# Shaping a nanobody against chorismate mutase

A glutamate places its negative charge among the leucines, alanines and glutamines of a helical patch on a gammaproteobacterial chorismate mutase, our target. Nothing here is measured: structures are computed, and each change in binding is a model's prediction.

Target sequence: MTSENPLLALRDKISALDEELLVLLAKRRALAIEVGQAKLLSHRPVRDIDRERALLDRLIHLGKAHHLDAHYITRLFQLIIEDSVLTQQALLQQHLNNTPPSFGTHCVSWAERLLFSSRGAPVCRTSF

Starting nanobody: QVQLVESGGGLVQAGGSLRLSCVVSGSILNYYAMGWYRQAPGKQRELVAAISRAGNTGYVDSVKGRFTISKDNAKKTVYLQMNSLKPEDTADYFCNLLIDSGGLKFVWGQGTQVTVSS

The two are predicted to dock like this:
Amino acid sequence: MTSENPLLALRDKISALDEELLVLLAKRRALAIEVGQAKLLSHRPVRDIDRERALLDRLIHLGKAHHLDAHYITRLFQLIIEDSVLTQQALLQQHLNNTPPSFGTHCVSWAERLLFSSRGAPVCRTSF
Amino acid sequence: QVQLVESGGGLVQAGGSLRLSCVVSGSILNYYAMGWYRQAPGKQRELVAAISRAGNTGYVDSVKGRFTISKDNAKKTVYLQMNSLKPEDTADYFCNLLIDSGGLKFVWGQGTQVTVSS
Repeated sequence: MTSENPLLALRDKISALDEELLVLLAKRRALAIEVGQAKLLSHRPVRDIDRERALLDRLIHLGKAHHLDAHYITRLFQLIIEDSVLTQQALLQQHLNNTPPSFGTHCVSWAERLLFSSRGAPVCRTSF
Repeated sequence: QVQLVESGGGLVQAGGSLRLSCVVSGSILNYYAMGWYRQAPGKQRELVAAISRAGNTGYVDSVKGRFTISKDNAKKTVYLQMNSLKPEDTADYFCNLLIDSGGLKFVWGQGTQVTVSS
């Protein structure tokens, strides 16, 4: 790259920032997996709509301080948060595949409740 | 291909200690976490402890303060130090590795038996 072509220099700077962004997104996904494992250990649901809404509201506020409009932040972080939820659901599915429930009379497990975003007490039913 | 081999199980009296080891062979470029599961006879397999690639640890409540998960990256080994063992800790203990190979997948070891006599 030469200093005589400012468009190429700007494209190189954008490319460097894109690489940094990908690194941060990968780190964020790795943290989402750690959160998912903590939820498995503490029997907490993957999906928490109130927490997701609160996070988005905070990100909109922070984005405003960086001159990023609310619609841009909303669209961007809705995708990022959904990726985290899908990643945690995939982890939960792997856990369920390796810890099948007992047969006969059984309760709806906390893990099945987490996949379907249920928050009730365990519900037992007879299976055939 | 990735293989996991557990060792360190055995018979121990209540209040005793054991240290489980899990040696990983093969290439593990895209892993997220390693963990220990256990399965008692006639019971559902359960997650006991996990350690992330970054070294962050988590435990199920029934073993907190008694069990410690750790790793040695140079030896490609994850450990489970089990102290103050109780008869209810009796189970087959399985090491696993969480990888991304066309999606999130667990790779499992064959397990090592831990028996705690009263």

Numbering is sequential along each chain, not by an antibody scheme. Every change is in the binder, and each mutant is built on and compared with the baseline, the best design so far.

## 1. Positions 56, 59 and 106

Q: Asn56 hydrogen-bonds to target Glu34, Tyr59 grazes target Leu41, and Phe106 rests on target Leu91, Gln94 and His95. How do asparagine 56 to phenylalanine, tyrosine 59 to leucine and phenylalanine 106 to proline affect binding?

A: Predicted binding drops sharply, with no reliable pose. Proline cannot donate a backbone hydrogen bond, which may matter beside target Gln94, but no change is isolated.

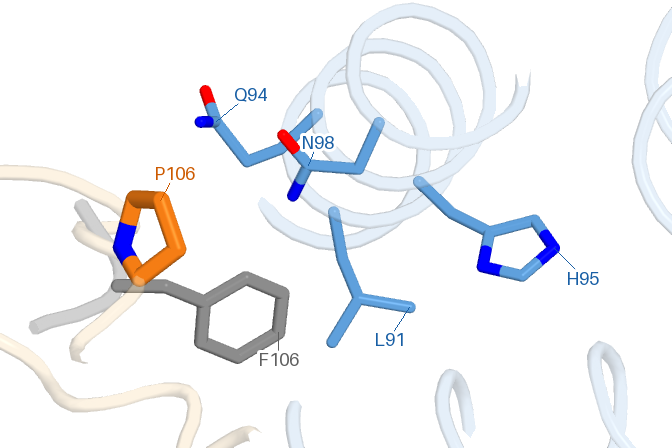
Phenylalanine 106 to proline near target Leu91, Gln94 and His95, with the old side chain gray, the new orange and the target blue. Here and below, any dashes link polar atoms that lie close in one sampled model; the text counts only contacts that most of the models share.

## 2. Position 56

Q: Asn56, in CDR2, hydrogen-bonds to target Glu34. Does asparagine 56 to arginine at least match the baseline?

A: Yes, it is predicted to surpass it and is carried forward. Arg56 forms a salt bridge with target Glu34, so pairing opposite charges probably explains the gain.

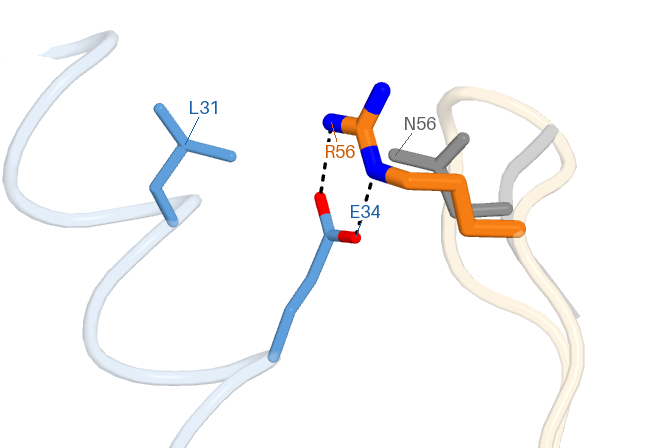
Asparagine 56 to arginine near target Leu31 and Glu34.

## 3. Positions 32 and 104

Q: Tyr32 covers target Ala30 and Ile33, and Leu104 meets target Ala90 and Leu91. Are tyrosine 32 to methionine and leucine 104 to methionine favourable?

A: The pair is predicted to be unfavourable. Met104 adds target Ile33 and Thr87, but Met32 loses target Ala30. That loss, or methionine's flexibility, may outweigh the extra reach.

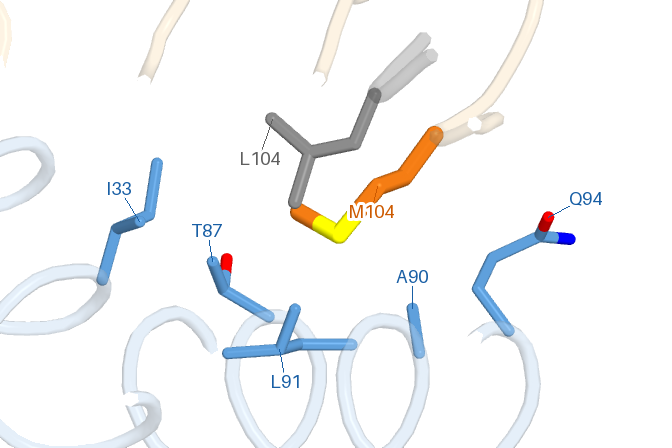
Leucine 104 to methionine near target Ile33, Thr87, Ala90 and Leu91.

## 4. Positions 59 and 104

Q: Tyr59 brushes target Leu41, while Leu104 lies against target Ala90 and Leu91. Any benefit from tyrosine 59 to threonine with leucine 104 to tyrosine?

A: None; the pair is a large predicted liability and yields no trustworthy pose. A ring may crowd position 104, though losing Tyr59 could also be responsible.

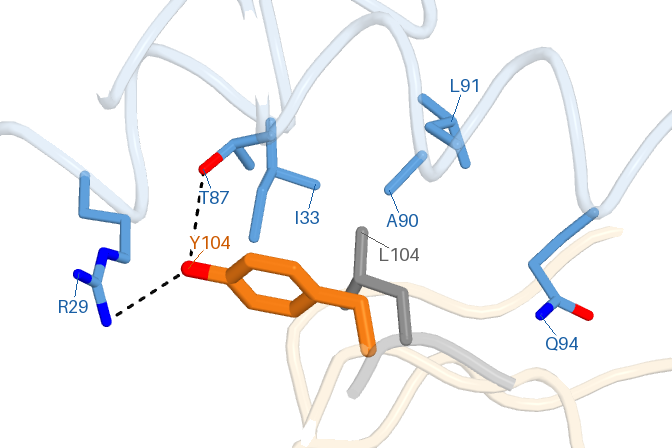
Leucine 104 to tyrosine near target Ile33, Ala90 and Leu91.

## 5. Positions 59 and 104

Q: With those same starting contacts, what is the impact of tyrosine 59 to arginine and leucine 104 to phenylalanine?

A: Predicted binding falls steeply, and the pose is again uncertain. Mutants 4 and 5 both add a ring at 104 and remove Tyr59, so the two explanations remain entangled.

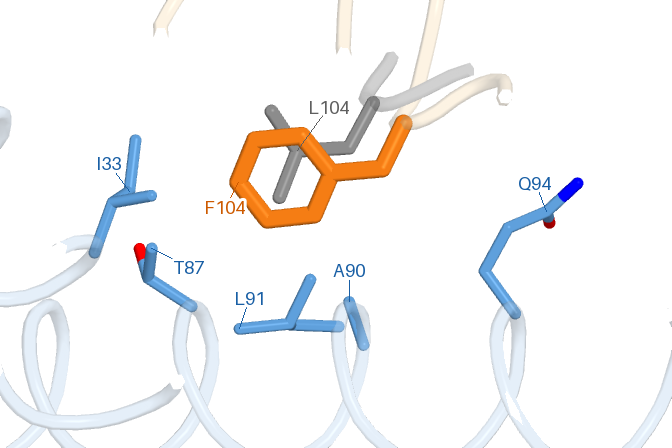
Leucine 104 to phenylalanine near target Ile33, Ala90 and Leu91.

## 6. Positions 52 and 106

Q: Ser52 hydrogen-bonds to target Glu34, and Phe106 leans on target Gln94 and His95. Do serine 52 to glycine and phenylalanine 106 to isoleucine hold the baseline's level?

A: No, the mutant is predicted to fall short. Gly52 loses its hydrogen bond and Ile106 loses target His95. Both smaller residues plausibly cover too little.

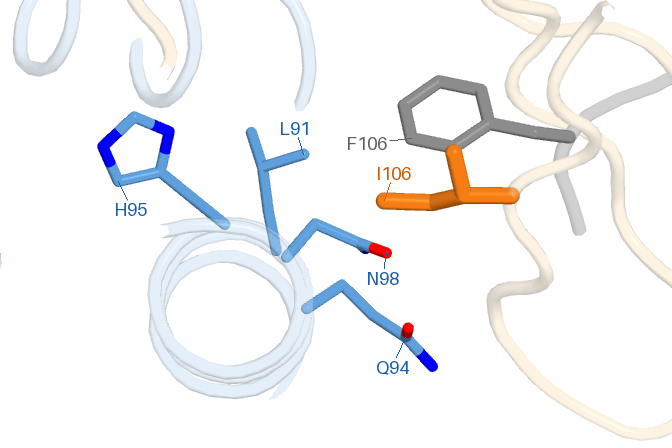
Phenylalanine 106 to isoleucine near target Gln94 and His95.

## 7. Positions 32, 56 and 104

Q: Tyr32 touches target Ala30 and Ile33, Arg56 pairs with target Glu34, and Leu104 contacts target Ala90 and Leu91. Are tyrosine 32 to lysine, arginine 56 to lysine and leucine 104 to aspartate favourable?

A: They are strongly unfavourable in the prediction, with no dependable pose. Lysine keeps the charge at 56, so the likelier cost is placing charges against nonpolar surface at 32 and 104.

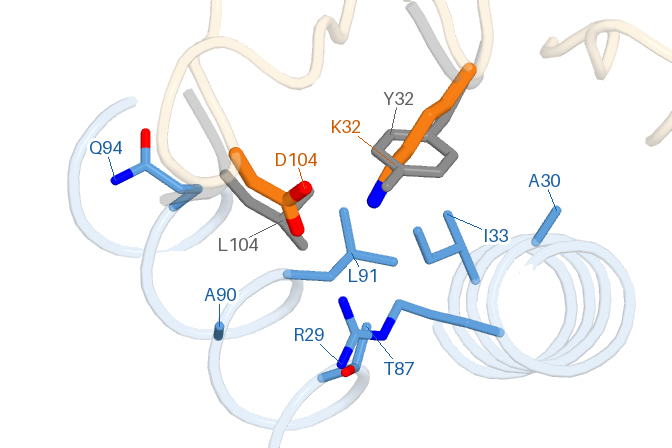
Leucine 104 to aspartate and tyrosine 32 to lysine, laid onto the earlier pose near target Ala30, Ile33, Ala90 and Leu91.

## 8. Position 58

Q: Gly58 only skims target Leu41. Any benefit from glycine 58 to methionine?

A: No predicted benefit or harm, so the baseline stays. Met58 reaches target Glu34, Gln37, Ala38 and Leu41, but binder Tyr37 loses target His95 and Thr99. Gains and losses seem to cancel.

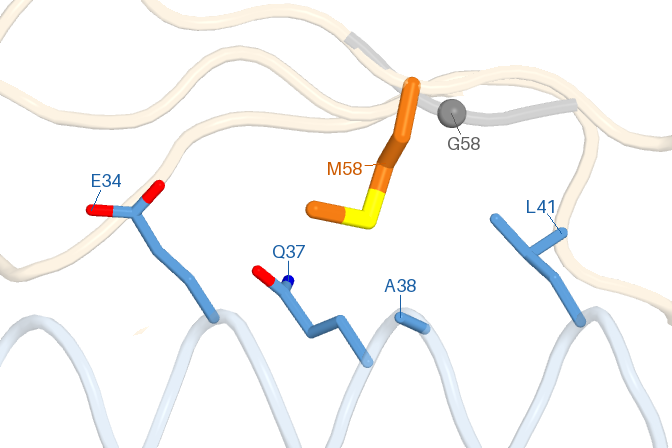
Glycine 58 to methionine near target Glu34, Gln37, Ala38 and Leu41.

## 9. Positions 33 and 105

Q: Ala33 lightly touches target Gln37, as Lys105 does target Gln94. How do alanine 33 to asparagine and lysine 105 to serine affect binding?

A: Predicted binding decreases greatly, and no convincing pose emerges. Such faint starting contacts do not explain the drop.

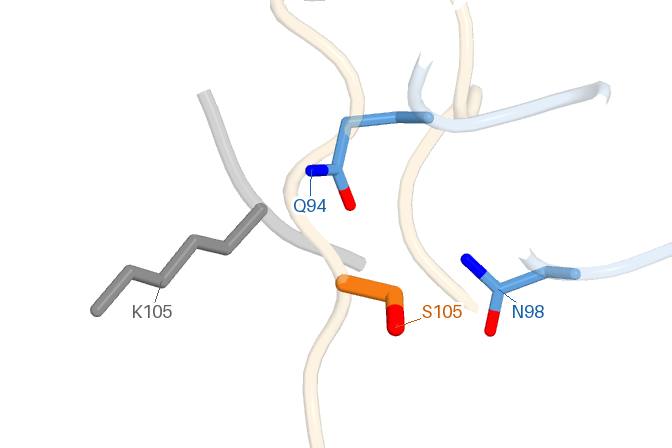
Lysine 105 to serine, laid onto the earlier pose near target Gln94 and Asn98.

## 10. Position 105

Q: Lys105 grazes target Gln94. Does lysine 105 to glutamine clear the baseline's bar?

A: It is predicted to match it, and the baseline stays. Gln105 makes the same faint contact. The charge seems dispensable, which casts some suspicion on Asn33 in mutant 9.

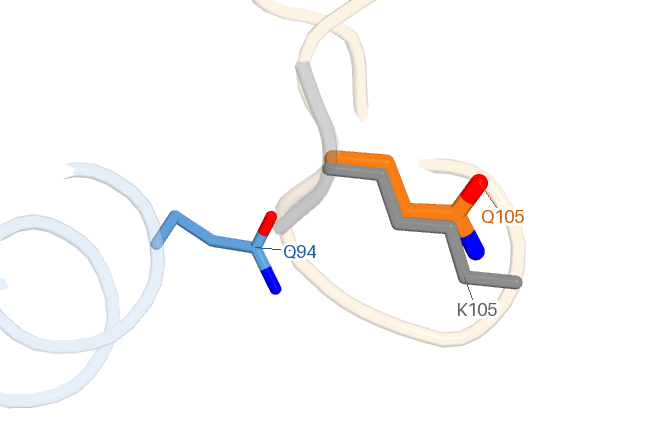
Lysine 105 to glutamine near target Gln94.

## 11. Positions 33 and 50

Q: Ala33 and Ala50 both just reach target Gln37. Are alanine 33 to valine and alanine 50 to glycine favourable?

A: They are predicted to be favourable, and both are carried forward. Val33 nestles against target Ile33, Glu34 and Gln37. The binder's Met34 backbone now hydrogen-bonds to target Gln37, and its Val60 meets target Leu41. Valine may fill a gap while glycine makes room, though neither is tested alone.

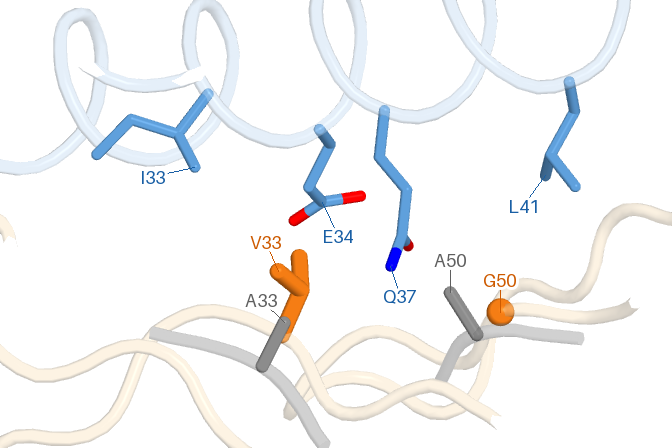
Alanine 33 to valine and alanine 50 to glycine near target Ile33, Glu34, Gln37 and Leu41.

## 12. Positions 54, 98 and 104

Q: Ala54 has no steady contact, Leu98 touches target Leu91, and Leu104 now meets target Ile33 and Ala90. Any benefit from alanine 54 to glutamate, leucine 98 to valine and leucine 104 to isoleucine?

A: Yes, a predicted benefit, and all three join the baseline. Val98 retains target Leu91, while Ile104 adds it but loses a backbone hydrogen bond to target Gln94. Binder Phe106 gains target Asn98. Better CDR3 packing may offset Glu54 sitting near the like-charged target Glu34.

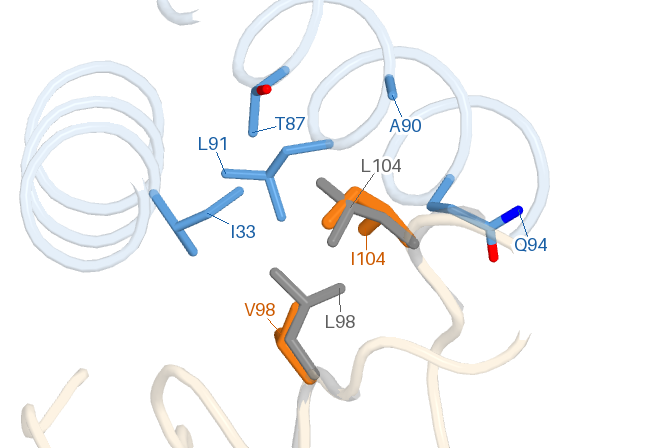
Leucine 104 to isoleucine and leucine 98 to valine near target Ile33, Ala90 and Leu91, with the old binder laid onto the new pose.

## 13. Position 50

Q: Gly50 skims target Gln37 and Leu41. What is the impact of glycine 50 to aspartate?

A: Predicted binding decreases sharply. Asp50 hydrogen-bonds to target Gln37, but binder Met34 loses its backbone bond there and Val33 loses target Ile33 and Glu34. Added bulk and charge probably disrupt a close fit.

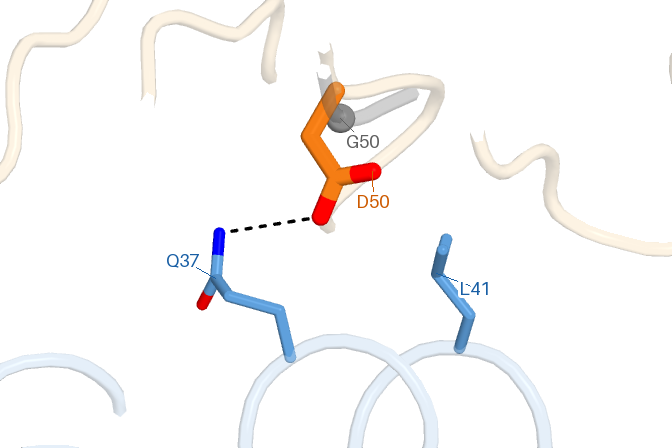
Glycine 50 to aspartate near target Gln37 and Leu41.

## 14. Positions 32 and 35

Q: Tyr32 covers target Ala30 and Ile33, and Gly35 brushes target Gln37. Do tyrosine 32 to histidine and glycine 35 to arginine keep pace with the baseline?

A: No, they are predicted to fall far short. His32 loses target Ala30. Arg35 hydrogen-bonds to target Gln37, while binder Val33 and Met34 lose the same contacts as in mutant 13, again suggesting crowding.

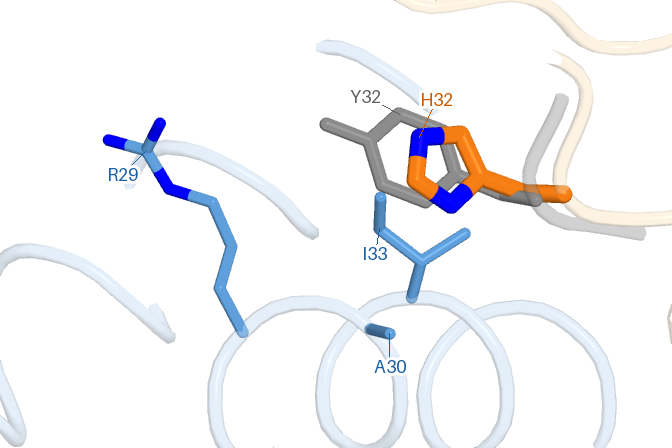
Tyrosine 32 to histidine near target Arg29, Ala30 and Ile33.

## 15. Position 104

Q: Ile104 sits against target Ile33, Ala90 and Leu91. Is isoleucine 104 to leucine favourable or unfavourable?

A: Neither; it is predicted to be neutral, and Ile104 stays. Leucine keeps those contacts and restores the backbone bond to target Gln94. Mutant 12's gain therefore probably owes more to its other changes.

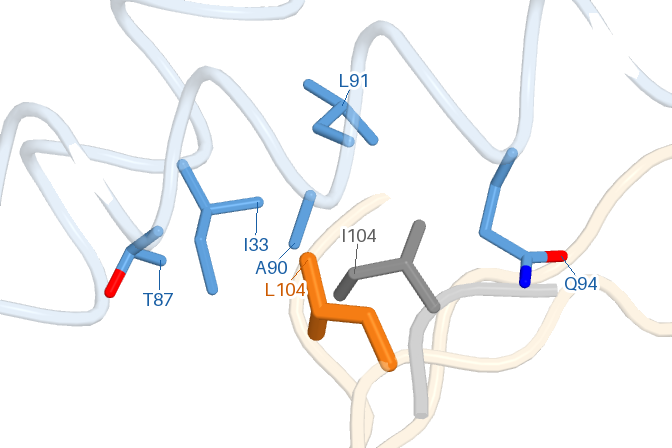
Isoleucine 104 to leucine near target Ile33, Ala90, Leu91 and Gln94.

## 16. Position 33

Q: Val33 contacts target Ile33, Glu34 and Gln37. Any benefit from valine 33 to serine?

A: None; it is a major predicted liability. Ser33 hydrogen-bonds to target Gln37, but valine's packing and binder Met34's backbone bond disappear. Nonpolar bulk appears to matter here, consistent with mutant 9.

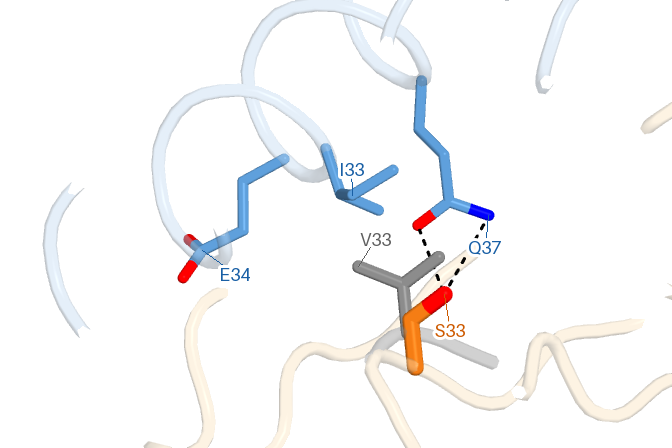
Valine 33 to serine near target Ile33, Glu34 and Gln37.

## 17. Position 104

Q: Ile104 covers target Ile33, Ala90 and Leu91. How does isoleucine 104 to serine affect binding?

A: Predicted binding decreases. Ser104 makes only glancing contacts, probably being too small and polar to cover this hydrophobic patch.

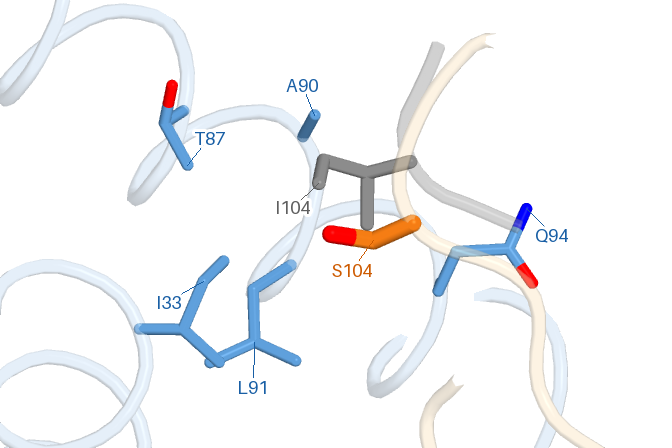
Isoleucine 104 to serine near target Ile33, Ala90 and Leu91.

## 18. Position 106

Q: Phe106 rests on target Leu91, Gln94, His95 and Asn98. Does phenylalanine 106 to tyrosine at least equal the baseline?

A: No, it is predicted to fall short. Tyr106 loses target Asn98 and the backbone hydrogen bond to target Gln94. The added hydroxyl may shift the ring.

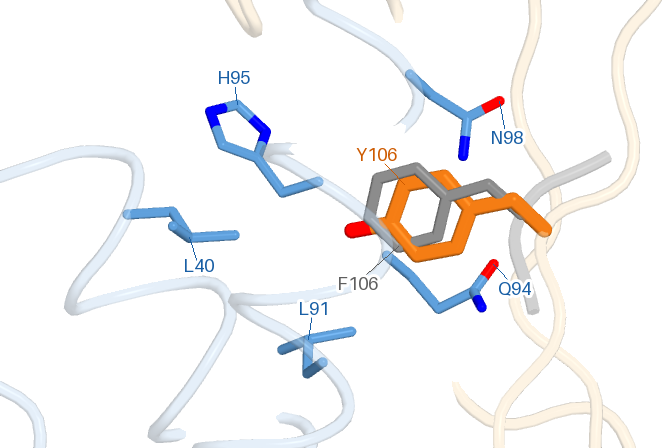
Phenylalanine 106 to tyrosine near target Leu91, Gln94, His95 and Asn98.

## What this target wants

Mutant 12 is the best design, with a confidently modelled interface and far better predicted binding than the start. It carries Val33, Gly50, Glu54, Arg56, Val98 and Ile104.

Final sequence: QVQLVESGGGLVQAGGSLRLSCVVSGSILNYYVMGWYRQAPGKQRELVAGISREGRTGYVDSVKGRFTISKDNAKKTVYLQMNSLKPEDTADYFCNLVIDSGGIKFVWGQGTQVTVSS

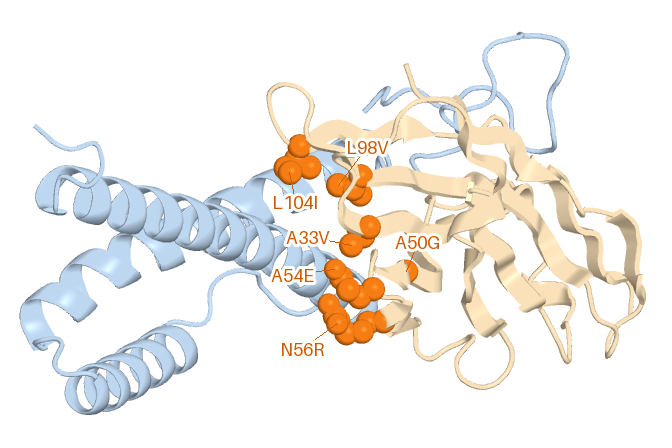
The final complex, with the target pale blue, the binder pale orange and side chains that differ from the start as orange spheres.

The predictions favour arginine at binder position 56 opposite target Glu34, valine at 33 against target Ile33 and Gln37, isoleucine or leucine at 104 over target Ala90 and Leu91, and phenylalanine at 106 along target Gln94 and His95. Binder Tyr32 and Tyr59 look worth keeping, though neither is changed alone. Framework Tyr37, Gln44, Leu47 and Trp108 add contacts whose importance is untested.

The predictions disfavour small polar residues at binder positions 33 and 104, and charged bulk at 50 and probably 35. Around target Gln37, they favour a close fit with the binder's Met34 backbone over a new side-chain hydrogen bond that displaces it.